Interviewer: The site on this DUF4426 domain-containing protein from Leeuwenhoekiella is a stretch of strands where aromatic and aliphatic side chains lie among polar groups. How does a helical minibinder cover the greasy parts while satisfying the polar ones?

The target: MVMKQLTISCILLFSVSSITFSQNLTESDSLKYGIAKIIKNDEVLAESFKQGAVYTIAYLNQLEPELKGYASFSFEEKGNMATKIYNLVSGGFNKKKPQPVSFTTPKGTIKFEYGQSETDSVWVRLAQYDVNNRLEANSKYLSPEHIKQLLEQ

The starting binder: SIDEYIRLLIKKNFGDPNDEELFNTALEAYKTDSLELLMKLAEKYGGTMDIIQAMFTIFVNLMHYKRKQQQ

Folding the sequences together gives this model.
């Protein structure tokens, strides 16, 4: 219902904010770092942050639901790394049985693992495996649009 | 308590829940909503991606804990 009013105001906000805020910084540091926040049923399922060249995706860990803690995946935004990750992950959304996209880290492996939603769409979840290939954390399945938002694409 | 939760987060992400510098920094970051405090300490600890990621993890969990306490 609100969608048709959005088109008018977007351009004007872009040009004014940069000068006014540089002199009186407030406690908006969390907003300064935040890129996207994926919310369902009043829970933040995943969110992304950028500080300097460091890009972080945090997600609500599904393995220990009583703790409701967040796990994270960070990378250096070098050479359009967020876009490269997005292109790799998005390549799986049009396949029947896409293989996971994996990134090796000193602490183990980060995987984007595909599954199907209730609507038969291909969705993807983040998962962290330790150096012994044991699952430590995973997110809920996220839609292609969620991944696009988290990576600022 | 927030103190006990910070100790748990430090143990989970760094292995030593008794790192008092990290504890005090995390508590101050929690009180002031300042990720910058944890990032400055990350640089002191070597500034590797693993350390930076651990600090982000602590901060995100603290902010969500804080949100739950205010609801």
């Amino acid at each position: 219902m609100v969608m048709k009013q959005l088109t008018i105001s977007c351009i004007l906000l872009f040009s004014v904010s940069s000068i006014t805020f540089s002199q009186n910084l407030t406690e908006s540091d969390s907003l300064k770092y935040g890129i996207a926040k994926i919310i369902k049923n009043d829970e933040v399922l995943a969110e992304s942050f950028k500080q300097g060249a460091v890009y972080t995706i945090a997600y609500l860990n599904q393995l220990e639901p009583e703790l409701k803690g967040y796990a994270s995946f960070s990378f250096e935004e070098k050479g359009n790394m967020a876009t490269k990750i997005y292109n790799l992950v998005s390549g799986g959304f049009n396949k029947k049985k896409p293989q996971p996209v994996s990134f090796t880290t000193p602490k183990g492996t980060i995987k984007f693992e595909y599954g199907q939603s209730e609507t038969d769409s291909v969705w993807v979840r983040l998962a962290q495996y330790d150096v012994n290939n044991r699952l430590e954390a995973n997110s809920k399945y996220l839609s292609p649009e969620h991944i696009k938002q988290l990576l600022e694409q | 308590s927030i103190d006990e939760y910070i100790r748990l987060l430090i143990k989970k992400n760094f292995g030593d829940p008794n790192d008092e510098e990290l504890f005090n920094t995390a508590l101050e970051a929690y009180k002031t909503d300042s990720l910058e405090l944890l990032m400055k300490l990350a640089e002191k600890y070597g500034g590797t991606m693993d350390i930076i990621q651990a600090m982000f993890t602590i901060f995100v969990n603290l902010m969500h804990y804080k949100r739950k306490q205010q609801q």

Designer: Mainly with helix 4, helped by helix 3. All structures and outcomes here are computed, so they describe predicted interface quality without support from experiment. Each variant is built on the running best and compared with it.

Interviewer: What does D33→V do, in a binder loop?

Designer: It is computed to be neutral. D33 only grazes target D29, and valine rests against target S28 to no evident benefit. The starting design remains the running best.

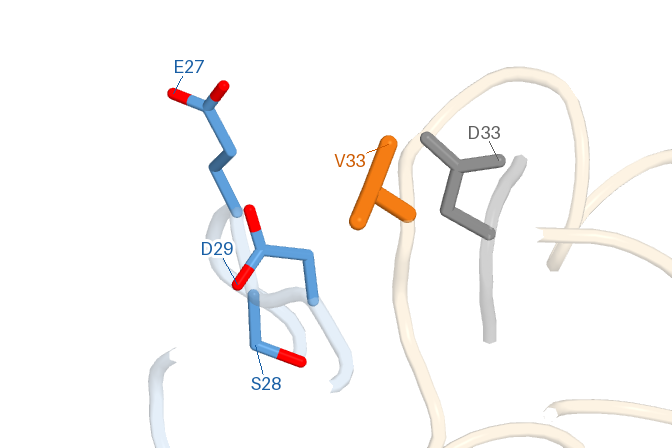
D33→V near target E27, S28 and D29, with the old side chain gray, the new one orange and target residues blue. Throughout, dashed lines are the polar contacts of just the one model drawn; some don't hold up in repeat predictions, and the text doesn't count them.

Interviewer: And S34→D with L35→N, where that loop meets helix 3?

Designer: The pair is computed to be strongly favorable and becomes the running best. L35 lies against target Y33 and Q51, whereas N35 hydrogen-bonds to Q51 in a shifted pose. S34 brushes target D29, and D34 has no lasting partner. The amide pairing may help, but neither mutation can be credited alone.

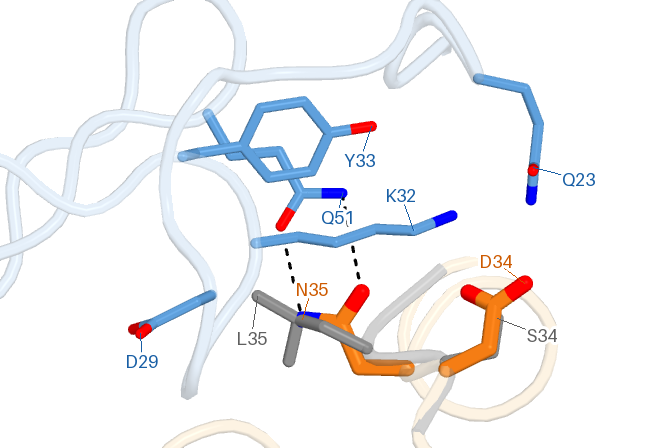
L35→N and S34→D, with target D29, K32, Y33 and Q51.

Interviewer: What about F56→I, in helix 4?

Designer: It is computed to be favorable and is carried forward. Phenylalanine contacts target Q51 and T56, while isoleucine contacts F49 and T56. A smaller hydrophobic side chain may seat the helix better against the strands, even though the shift costs binder Q53 a backbone hydrogen bond to target S72.

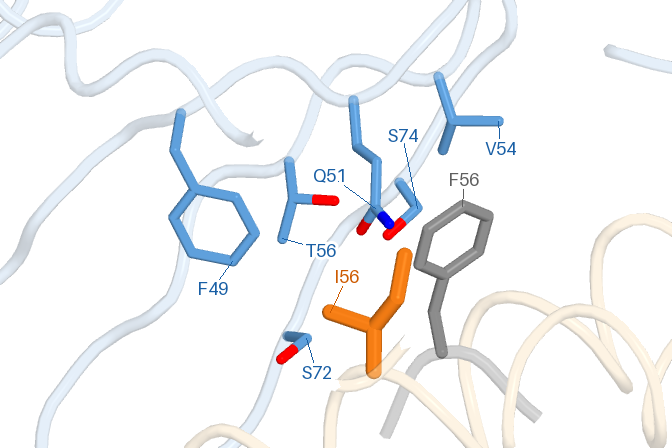
F56→I among target F49, Q51, V54 and T56.

Interviewer: And R67→K, further along that helix?

Designer: That is computed to be neutral, so R67 stays. The pose moves, but neither side chain holds a steady contact with the target.

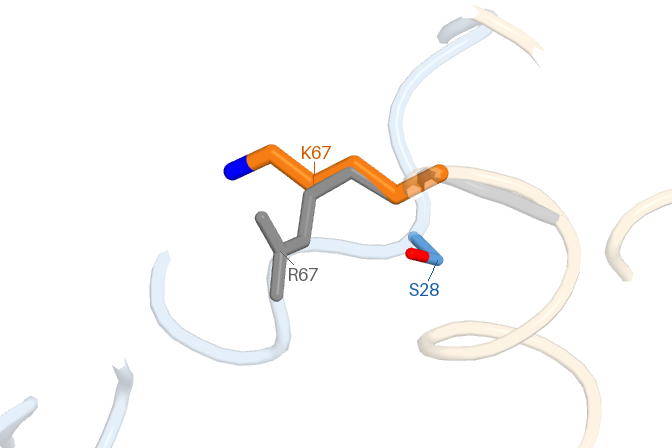
R67→K with target S28, the old binder overlaid on the new pose.

Interviewer: How do I56→Y and N61→W fare?

Designer: They are computed to be strongly unfavorable. In the running best, I56 meets target F49 and T56, while N61 lies against target Y70 and hydrogen-bonds to its backbone. The variant has no reliable pose, so crowding by two large rings on helix 4 is only an inference.

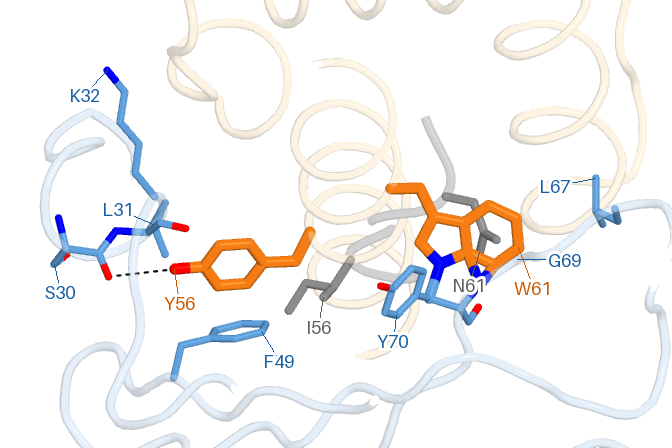
I56→Y and N61→W, with target F49, G69 and Y70.

Interviewer: What of K12→N in helix 1, with D50→Q and Q53→K in helix 4?

Designer: This set is computed to be highly unfavorable. The binder loses K12's salt bridge to target E64 and D50's contact with target K107. K53 still covers target S72, F73 and S74, but lacks glutamine's hydrogen bonds to the strand backbone. Binder N35 and H64 lose hydrogen bonds too, so the damage may be spread across several polar links.

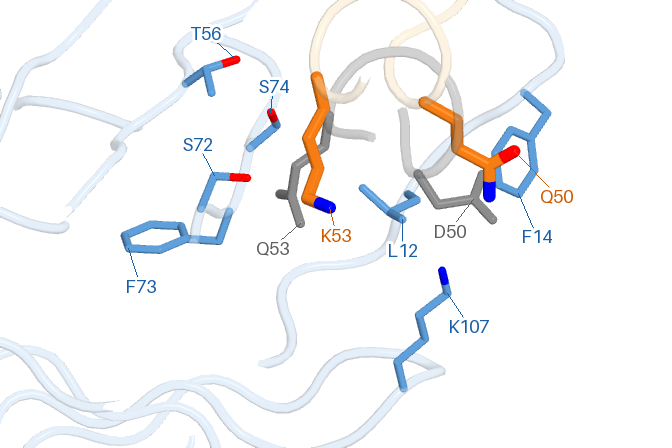
Q53→K and D50→Q beside target S72, F73, S74 and K107.

Interviewer: Suppose N35→L is combined with R67→K?

Designer: The result is computed to be neutral and is not kept. L35 touches target Q51 without a hydrogen bond, binder E36 supplies one instead, and K67 sits near the like charge of target K37. Since R67→K alone is neutral, N35 looks dispensable, which hints that D34 matters in the earlier gain, although its contacts don't show how.

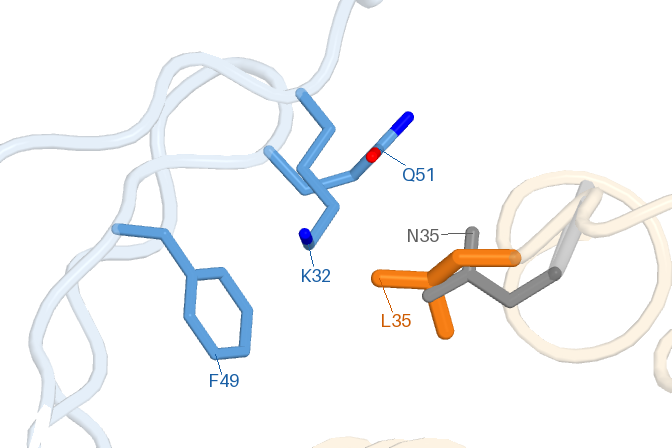
N35→L with target K32, F49 and Q51.

Interviewer: And Q53→L with N61→L?

Designer: Together they are computed to be strongly unfavorable, and the binder cannot be placed with confidence. Q53 hydrogen-bonds to the target backbone at S72 and S74, and N61 at Y70. Leucine side chains cannot make those bonds, which plausibly leaves helix 4 without its anchors.

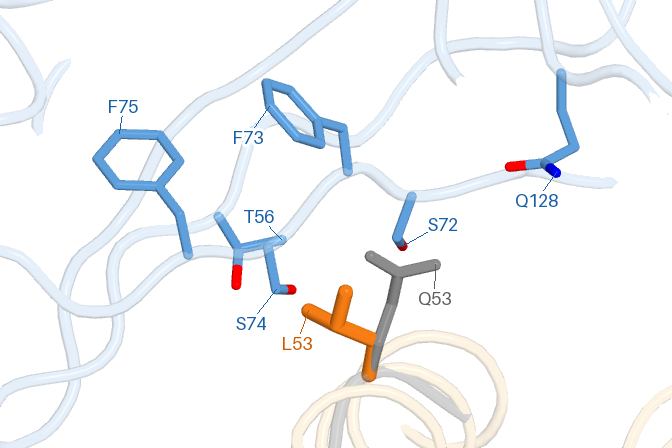
Q53→L near target S72, F73 and S74, the variant overlaid on the earlier pose.

Interviewer: What happens with E43→M in helix 3 and H64→F in helix 4?

Designer: That variant is computed to be very unfavorable. Position 43 has no stable contact either way. F64 keeps histidine's packing against target V44 and Y70 but cannot hydrogen-bond to target E47. Binder R67 gains a salt bridge to E47, yet binder I52 and Q53 lose packing as the pose shifts.

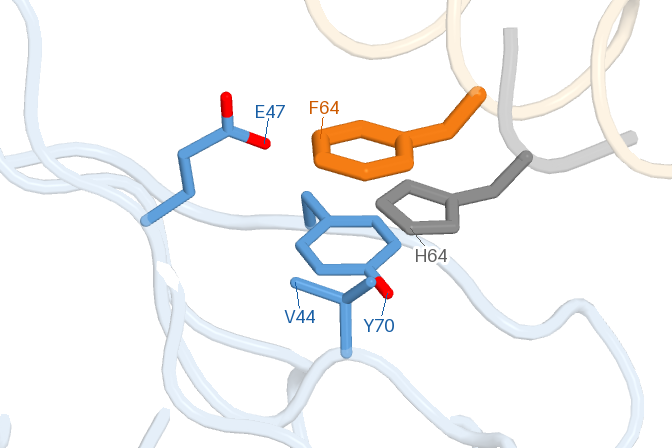
H64→F among target V44, E47 and Y70.

Interviewer: How about I56→Q and H64→M?

Designer: They too are computed to be strongly unfavorable. Q56 retains target F49 but loses T56, and M64 retains target V44 and Y70 but loses the bond to E47. A polar amide beside an aromatic ring, the missing hydrogen bond, or both could be responsible.

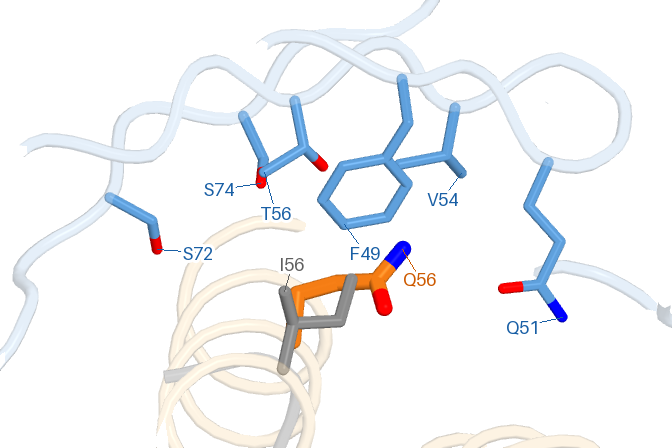
I56→Q with target F49, Q51, V54 and T56.

Interviewer: And N13→Q in helix 1, together with M49→F and H64→K?

Designer: The trio is computed to be heavily unfavorable, with no trustworthy pose. N13 only skims target K107, but M49 nestles among target V54, S74, F75 and E76, and H64 bonds to target E47. Disturbing both ends of helix 4's contact face is the likelier cause.

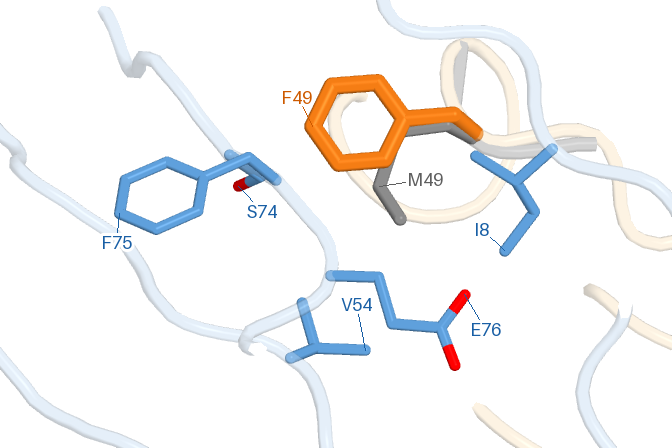
M49→F near target V54, S74, F75 and E76, the variant overlaid on the earlier pose.

Interviewer: What about E43→K, N61→I and H64→F?

Designer: These are computed to be strongly unfavorable, again without a dependable pose. E43 has no steady partner to lose, but nonpolar side chains at 61 and 64 cannot reproduce the hydrogen bonds to target Y70 and E47, which may explain it.

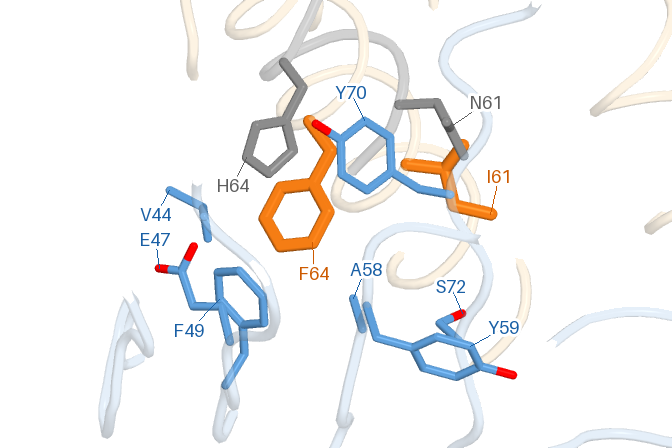
H64→F and N61→I, with target V44, E47, F49 and Y70.

Interviewer: And G46→S, in a binder loop, with I56→M?

Designer: The change is computed to be neutral, so the running best stands. Position 46 makes no steady contact, and methionine reaches target F49 and T56 just as isoleucine does. That patch seems to accept either nonaromatic hydrophobic side chain.

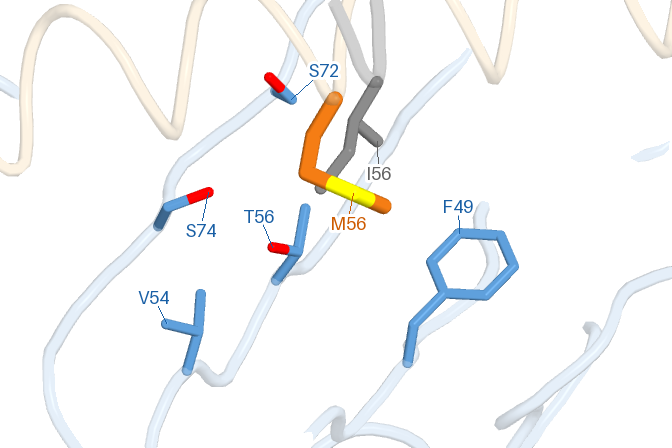
I56→M beside target F49, V54 and T56.

Interviewer: How does a variant with M49→N, T57→Q and N61→Y compare, all three in helix 4?

Designer: It is computed to be strongly unfavorable and yields no credible pose. In the running best, M49 lies among target V54, S74, F75 and E76, T57 hydrogen-bonds to target S72, and N61 to the backbone of target Y70. Asparagine may be too short and polar to replace methionine, and the larger side chains at 57 and 61 may misplace their polar groups, but the effects cannot be separated.

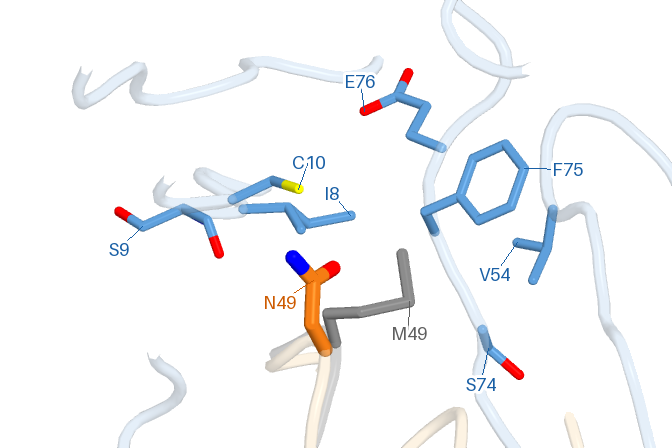
M49→N near target V54, S74, F75 and E76, the variant overlaid on the earlier pose.

Interviewer: What do D33→S, N35→L and F59→Y do together?

Designer: They are computed to be favorable, and all three join D34 and I56 in the running best. L35 trades the hydrogen bond to target Q51 for packing against S30, Y33 and F49. In the shifted pose, binder E36 gains a salt bridge to target K32 and a hydrogen bond to target Y33. Neither S33 in the loop nor Y59 on helix 4 holds a steady contact. Closer engagement of helix 3 may outweigh the losses, which include binder K12's salt bridge, but no single mutation is isolated.

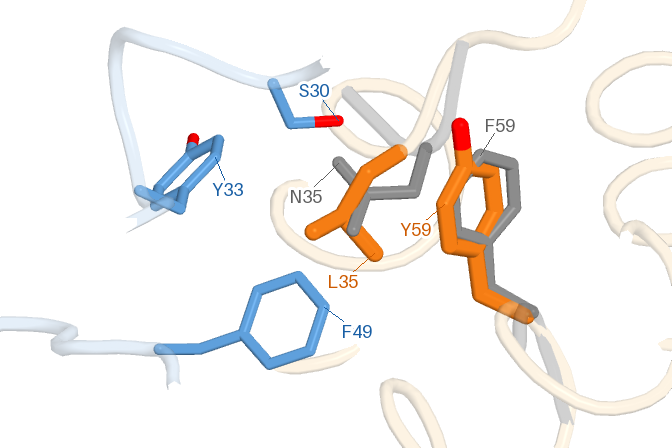
N35→L and F59→Y with target S30, Y33 and F49, the old binder overlaid on the new pose.

Interviewer: And M39→L, in helix 3?

Designer: It is computed to be neutral and is not kept. Both side chains lie against target Y33 and Q51. Binder M49 regains target E76, while binder E36 loses its hydrogen bond and binder D50 its salt bridge to target K107.

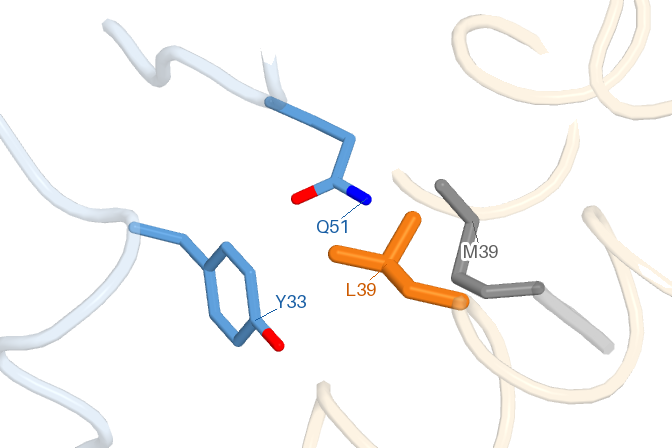
M39→L beside target Y33 and Q51.

Interviewer: What about M49→I, I56→F and V60→L?

Designer: They are computed to be unfavorable. I49 keeps methionine's partners, F56 adds target Y33 and Q51, and L60 exchanges target A58 for E47. Binder M39 loses target Q51, and D50 its salt bridge. Extra bulk mid-helix may fit less well, consistent with the earlier preference for I56.

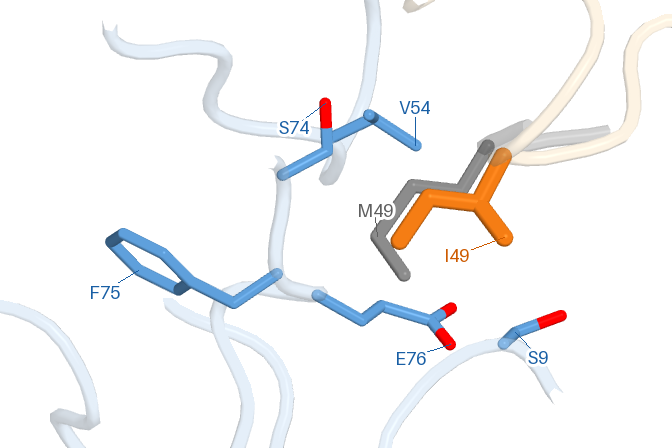
M49→I near target V54, S74, F75 and E76, the old binder overlaid on the new pose.

Interviewer: Which design ranks highest overall?

Designer: The one carrying D33→S, S34→D, F56→I and F59→Y, predicted to be far better than the start: SIDEYIRLLIKKNFGDPNDEELFNTALEAYKTSDLELLMKLAEKYGGTMDIIQAMITIYVNLMHYKRKQQQ

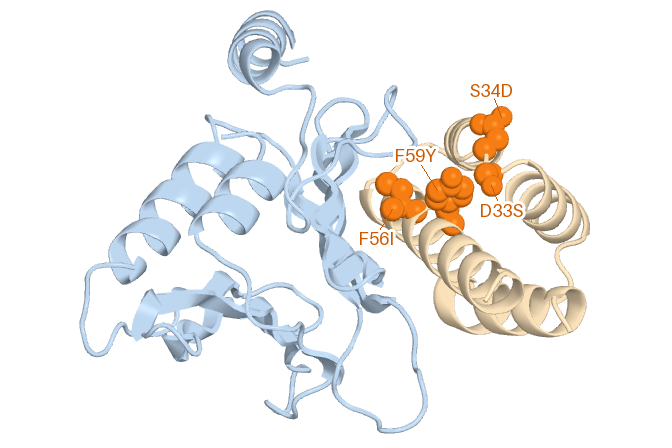
The whole final complex, with the target pale blue, the binder pale orange and side chains that differ from the start as orange spheres.

Interviewer: What does this target want from a binder?

Designer: The predictions favor a helix that mixes packing with hydrogen bonds. Binder M49, I52, I56 and V60 cover target V54, F75, F49 and A58, with a nonaromatic hydrophobic residue preferred at binder position 56. Binder Q53, T57 and N61 supply polar groups for target S72 and the Y70 backbone, and histidine is favored at binder position 64. On helix 3, L35, E36 and M39 gather around target Y33. The predictions argue against large rings at binder 56 and 61 and against replacing binder Q53, T57, N61 or H64, though those four are changed only in combination with other mutations.